Scientist: The target is the ECF RNA polymerase sigma factor SigD from Planctomycetota: MNDDPELLRRLADGDDQALEALLIQHMPALHGFVRLRAGRQVRSREETIDLVQSVCREILVHRERFEHPTENGFKRWLYATALRKIGHRAEHWRAAKRDAARDLPDPDDKALLGAYASVCTPSRAAVAREEVARIEAAFDQLPDHYREVLVLRRIAGLDYADIAAELGKTEVNVRTILSRAMARLAEVLGEG

The starting minibinder has 64 residues: SDEDLEEYEYFYFLIKLIFPIDPEDDIDRSEETKKNAKRRKKEFKKIKKELMKKFIKSLINYLQ

Predicted starting complex, target first:
């Protein structure tokens, strides 16, 4: 995905509408990035939307901290922000899960209710939903660092130098992780 | 519905995204790495073919 050079130039000039337009252009990729990287933290459509909106709000609020508005600079800023938000949400989610696990109702009741609602209001996209869930579950099986490199390269479209810098790794290490992540993903998807 | 169409769009997006077209991702360093890369590429082609068949079949049924 290539950002519009005119929007990047307007962003460099401090144009808030250019920043908003760039964020809108990245919405499909950011949506997929959030779901595949965060996994279980964002099980519902509403949870996904909330996290995406939180990322966008932080970008808009802190726009003065963005010093070099190039295509790769913007993507790196956007997806680094997303990673921080996902990580912060993961800590909160795990803490709430530990505390609430002593008093929580059976989660199977919620899953059963969701299945009932699907039957009562049948979706003609049920096959697509099942396959999307299978692909998302395959990503959930990946080690955290495999999944992170994979979404940064394949969804965010960052080059290897930027991924390496963001993660504190070498480019060779990033390439090796990506190769292993893709192999593991193919193995898991092929089992189904 | 609009939510159903969004689900098909996301499914198609995922199929295209997890199967690399970018040659940079196929960089080989050794003969063992070349063999593994070829095998992995073949596995992904098979998976992509099956996923696209399911996508097309499901979309056709949806449009009827």
């Amino acid at each position: 995905m290539n950002d519009d050079p005119e929007l990047l130039r307007r962003l460099a000039d401090g144009d808030d509408q250019a920043l908003e337009a760039l964020l809108i252009q990245h919405m499909p990729a950011l949506h997929g990035f959030v779901r595949l990287r965060a996994g279980r933290q964002v099980r519902s459509r509403e949870e996904t939307i909330d996290l995406v909106q939180s990322v966008c709000r932080e970008i808009l609020v802190h726009r003065e901290r963005f010093e070099h508005p190039t295509e790769n600079g913007f993507k790196r800023w956007l997806y680094a922000t997303a990673l921080r938000k996902i990580g912060h949400r993961a800590e909160h989610w795990r803490a709430a899960k530990r505390d609430a696990a002593r008093d929580l109702p059976d989660p199977d009741d919620k899953a059963l209710l969701g299945a009932y609602a699907s039957v009562c209001t049948p979706s003609r996209a049920a096959v697509a939903r099942e396959e999307v869930a299978r692909i998302e579950a395959a990503f959930d099986q990946l080690p955290d660092h495999y999944r992170e490199v994979l979404v940064l390269r394949r969804i965010a479209g960052l080059d290897y130098a930027d991924i390496a810098a963001e993660l504190g790794k070498t480019e060779v290490n990033v390439r090796t992780i990506l190769s292993r992540a893709m192999a593991r993903l193919a193995e898991v998807l092929g089992e189904g | 519905s609009d939510e159903d169409l969004e689900e098909y769009e996301y499914f198609y997006f995922l199929i295209k995204l997890i199967f690399p077209i970018d040659p940079e991702d196929d960089i080989d360093r050794s003969e063992e790495t070349k063999k593994n890369a070829k095998r992995r590429k073949k596995e992904f082609k098979k998976i992509k073919k099956e996923l696209m068949k399911k996508f097309i079949k499901s979309l056709i049924n949806y449009l009827q």

Where does it sit?

Colleague: Its two helices and connecting loop lie against a mostly helical surface, including target residues 123–139, 153–160 and 175–190. Every structure and outcome here is a computational prediction, with no laboratory measurement behind it.

Scientist: Binder T33, in helix 2, has no consistent target contact. What does T33D do?

Colleague: Predicted binding is about the same, so the start remains our baseline. Aspartate finds no steady partner either, although binder I18 gains a backbone hydrogen bond to target R154.

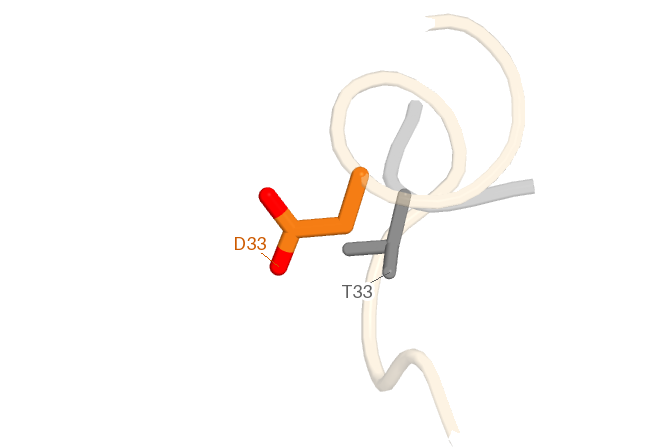
T33D, with no target residue near enough to draw; close-ups show old side chains gray, new ones orange and target residues blue. Each close-up shows one of several predicted models, with close polar atoms joined by dashes; only those that persist from model to model count as bonds in the text.

Scientist: In helix 1, D4 hydrogen-bonds to target S123 and rests against A125. How about D4I?

Colleague: Computed binding goes down, and the variant has no reliable placement. Losing the hydrogen bond may matter in this background.

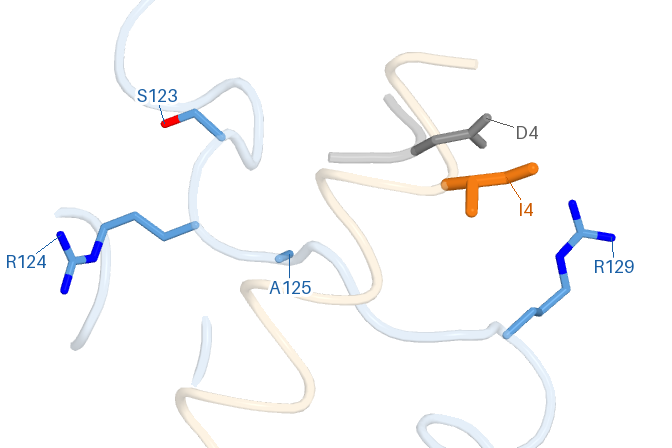
D4I beside target S123, R124, A125 and R129.

Scientist: One turn along, E7 lies against target A128 and R129. And E7I?

Colleague: Predicted binding is stronger, making this the baseline. Isoleucine keeps both contacts and probably suits their nonpolar parts better. Binder D4 gains a salt bridge to target R129, while binder E24 loses one to target R153.

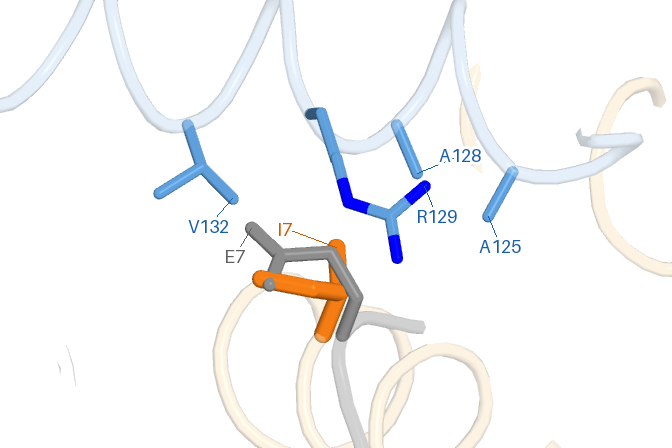
E7I with target A125, A128, R129 and V132.

Scientist: I47 in helix 2 touches target A186 and L189. What happens with I47M?

Colleague: Computed binding goes down. Methionine reaches the same residues, but binder L51 loses contact with target I135. The longer, flexible chain may seat the helix less snugly.

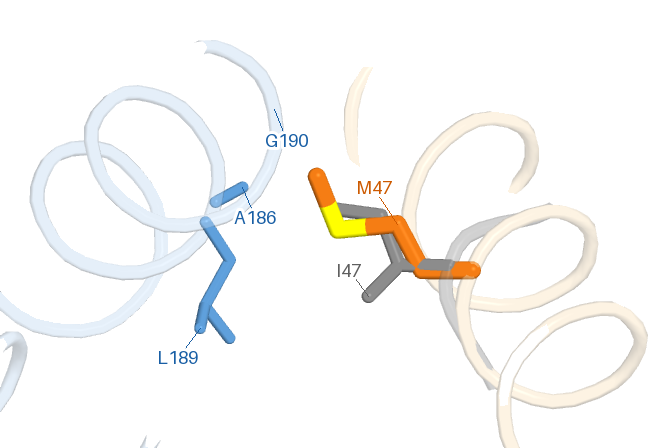
I47M near target A186, L189 and G190.

Scientist: And I47E, at that same nonpolar patch?

Colleague: Predicted binding is far weaker, with no dependable pose. Burying a carboxylate against alanine and leucine is probably costly. I47 stays.

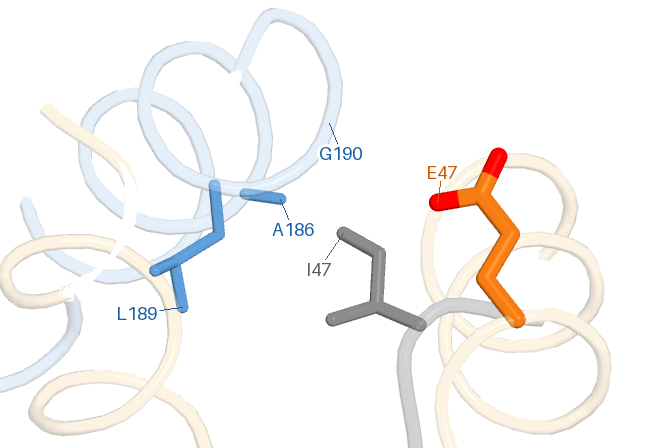
I47E laid onto the baseline's pose, with target A186, L189 and G190.

Scientist: Back in helix 1, Y8 covers target A125 and A128. What about Y8I?

Colleague: Computed binding goes down sharply, and the binder's placement is uncertain. Small alanines leave a shallow surface that a broad ring may cover better than isoleucine can.

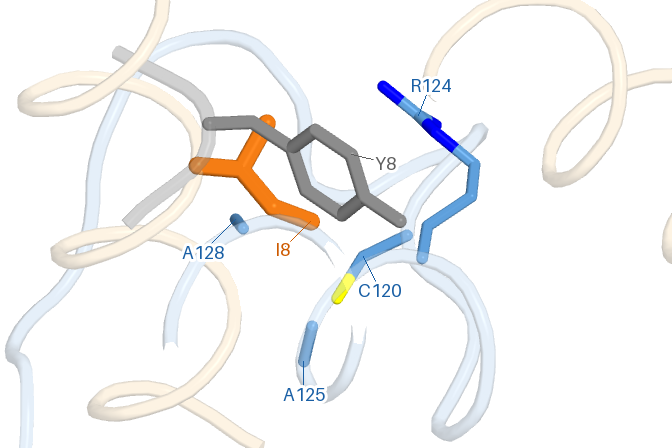
Y8I with target C120, R124, A125 and A128.

Scientist: F19 ends helix 1 and contacts target L189. How does F19M fare?

Colleague: Predicted binding is essentially unchanged, so F19 stays. Methionine trades that contact for a backbone hydrogen bond to target R154. Binder L17 and I18 pick up target F139 and I135, respectively, perhaps compensating.

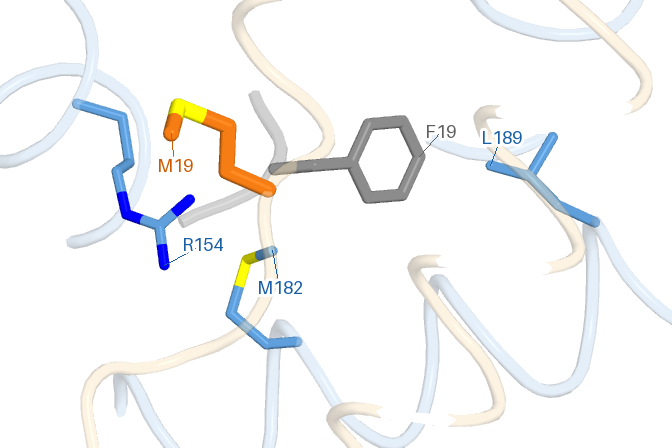
F19M among target R154, M182 and L189.

Scientist: The baseline's I7 sits against target A128 and R129. What does I7R do?

Colleague: Predicted binding is much weaker, and no trustworthy pose emerges. Arginine plausibly repels target R129, a penalty neither glutamate nor isoleucine would pay.

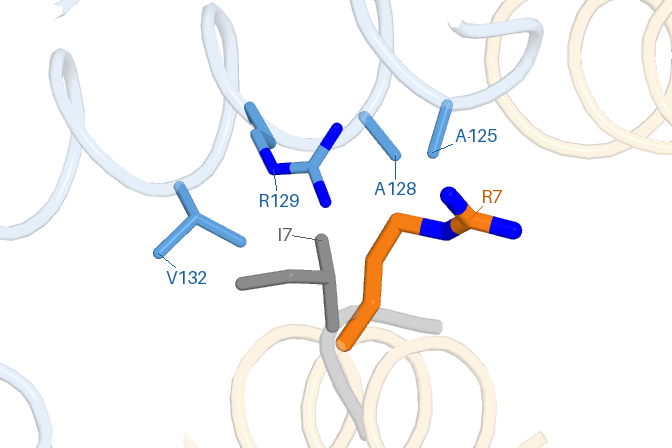
I7R laid onto the baseline's pose, with target A125, A128, R129 and V132.

Scientist: T33 still lacks a steady partner. What about T33D on the baseline carrying E7I?

Colleague: Computed binding goes up, and the substitution is kept. D33 makes no consistent contact, but the binder's loop gains salt bridges from D22 and E24 to target R153, and a backbone hydrogen bond from P20 to target R154. The effect may be indirect.

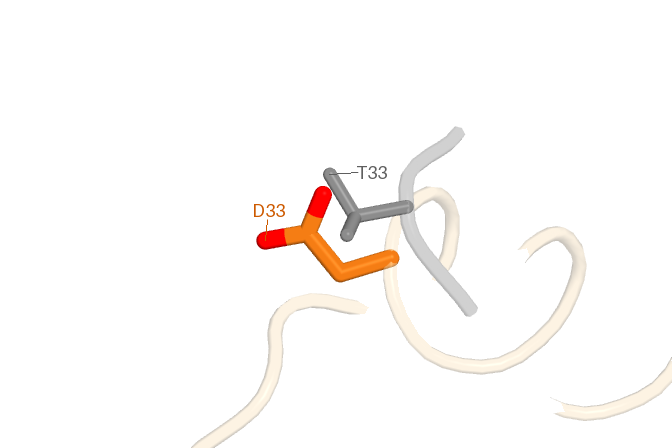
T33D, with no target residue close enough to show.

Scientist: In that loop, D25 forms salt bridges with target R153 and R154 and hydrogen-bonds to Y160. And D25E?

Colleague: Predicted binding is weaker. Glutamate loses those interactions and only grazes target R175. With the charge unchanged, the extra methylene probably misplaces the carboxylate.

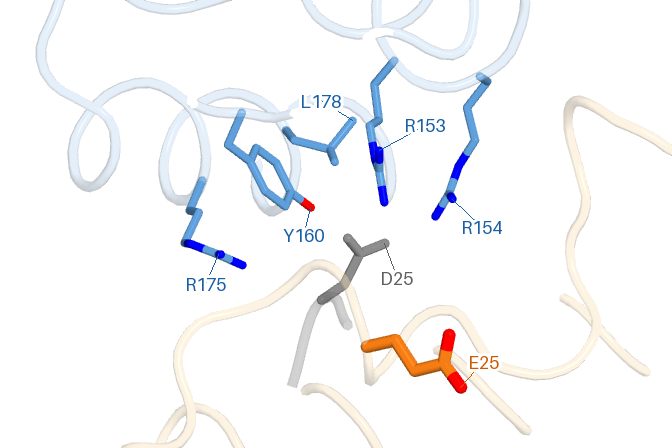
D25E with target R153, R154, Y160, R175 and L178.

Scientist: S58, late in helix 2, touches target V127. What follows from S58G?

Colleague: Computed binding goes down. Glycine loses that contact and just brushes target R124; its flexibility may also loosen the helix.

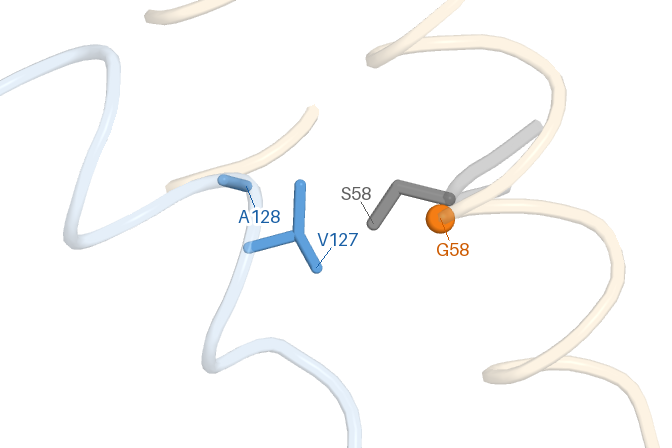
S58G beside target V127 and A128.

Scientist: R40 in helix 2 leans on target A183. How about R40F?

Colleague: Predicted binding is stronger, and F40 joins the baseline. Its ring spans target S179, M182 and A183, while binder E43 gains contact with target A186. This largely nonpolar helix face seems to prefer a ring to a charge.

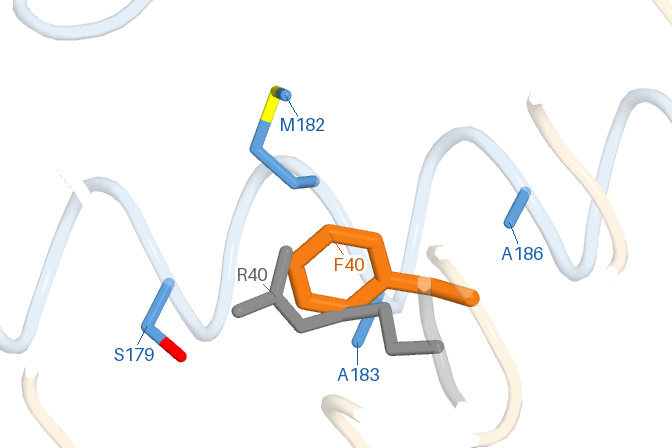
R40F with target S179, M182, A183 and A186.

Scientist: F11 in helix 1 nestles against target A128, E131 and V132. What does F11H do?

Colleague: Computed binding goes down steeply. Histidine retains target E131 and V132 but loses A128, and binder D4 loses its hydrogen bond to target S123. A smaller, more polar ring probably fills this space poorly.

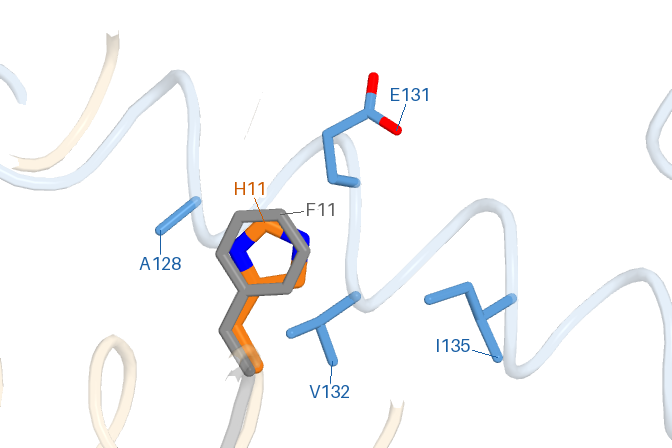
F11H among target A128, E131, V132 and I135.

Scientist: Near the binder's N-terminus, E3 forms a salt bridge with target R45. And E3R?

Colleague: Predicted binding is weaker. Arginine loses the bridge and merely skims target R129, while binder D25 loses its bridge to target R154. Reversing the charge near target arginines is the likely cause.

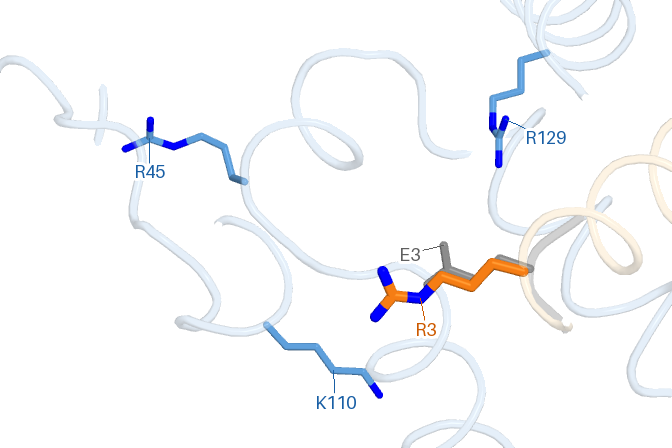
E3R with target R45, K110 and R129.

Scientist: What about F11R, replacing the ring against target A128, E131 and V132?

Colleague: Computed binding goes far down, leaving no reliable pose. Despite the nearby target E131, both substitutions here suggest a need for hydrophobic bulk.

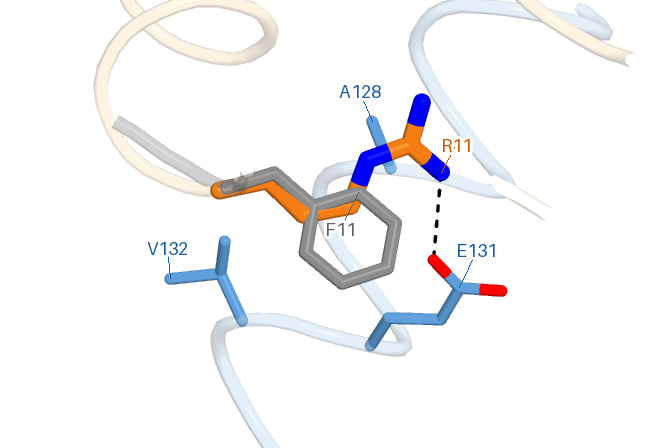
F11R near target A128, E131 and V132.

Scientist: Loop residue R29 has no steady contact in this baseline. How does R29L fare?

Colleague: Computed binding goes up, so L29 is carried forward. It settles against target R175 and S179. Binder E24 gains a salt bridge to target R175 and contact with Y160, and binder D28 reaches target V172. Removing a positive charge may let the loop approach more closely.

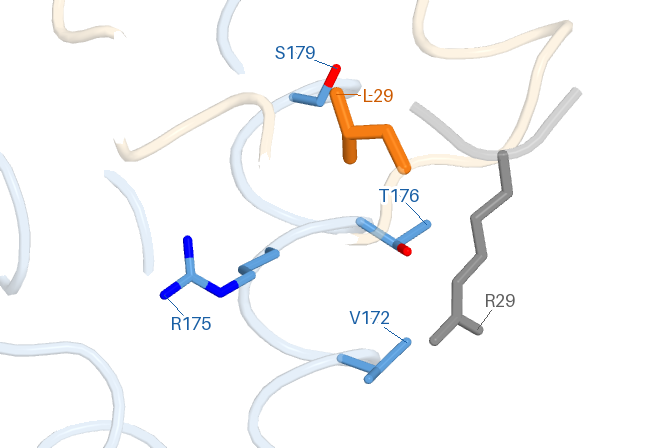
R29L with target V172, R175, T176 and S179.

Scientist: F44 in helix 2 contacts target M182, L185 and A186. What happens with F44L?

Colleague: Predicted binding holds about level, and F44 stays. Leucine keeps target M182 and A186 but misses L185, while binder I47 regains target A186. A smaller hydrophobic residue seems adequate.

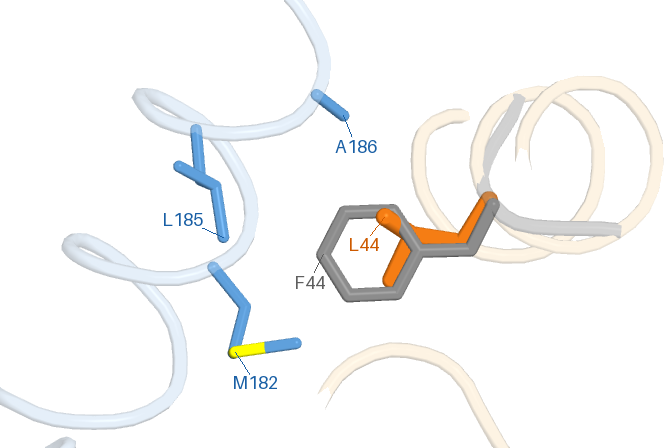
F44L beside target M182, L185 and A186.

Scientist: D4 now pairs with target R129 as well as contacting S123 and A125. What does D4I do here?

Colleague: Computed binding barely moves, so D4 stays. Isoleucine only grazes target A125 and R129, and binder E3 and N61 lose polar links to target R45 and R124, respectively. The contacts don't explain this tolerance; perhaps the improved interface elsewhere cushions a substitution that hurts the starting design.

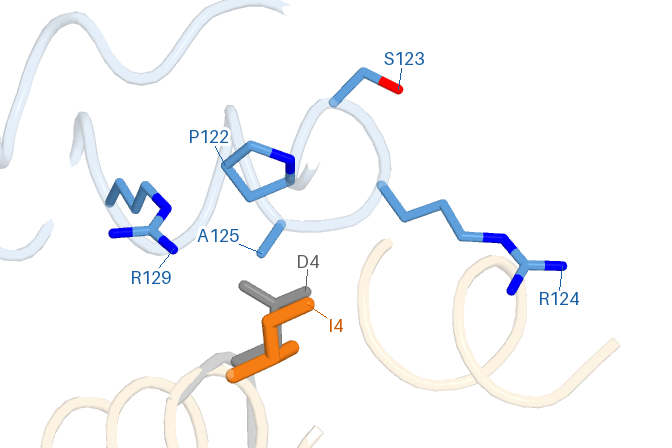
D4I with target P122, S123, R124, A125 and R129.

Scientist: Which design is best overall?

Colleague: E7I/R29L/T33D/R40F, with far stronger predicted binding than the start and a confidently modelled interface: SDEDLEIYEYFYFLIKLIFPIDPEDDIDLSEEDKKNAKRFKKEFKKIKKELMKKFIKSLINYLQ

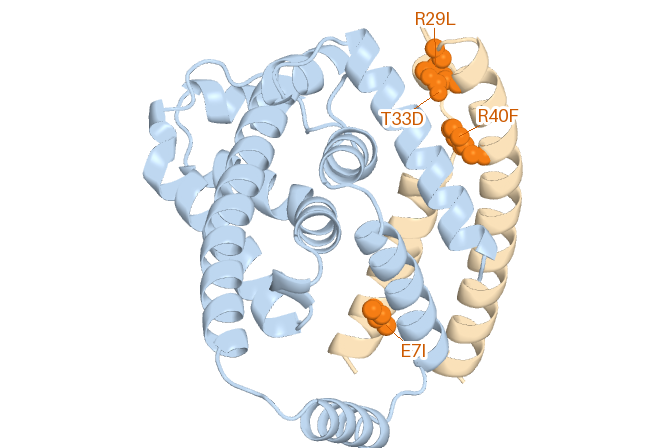
The final complex, with the target pale blue, the binder pale orange and the E7I/R29L/T33D/R40F side chains as orange spheres.

Scientist: So what does this target want from a binder?

Colleague: The predictions favor two hydrophobic helix faces joined by an acidic loop. On helix 1, they favor nonpolar I7 and aromatic Y8 and F11 over the target stretch from A125 to V132. On helix 2, they favor a ring at 40, phenylalanine or leucine at 44, and branched I47 along target S179 to L189, with serine rather than glycine at 58.

In the loop, short, acidic D25 suits target R153, R154 and Y160, while uncharged L29 suits the approach to target R175. Binder E3 complements target R45. The value of binder D4 and D33 depends on the surrounding sequence, with D33 reaching target R180 in the final model.

The predictions disfavor arginine at binder positions 3, 7 and 11, histidine at 11, and glutamate at 47. Shape matters too: Y8I, D25E and I47M all preserve charge, yet each weakens computed binding.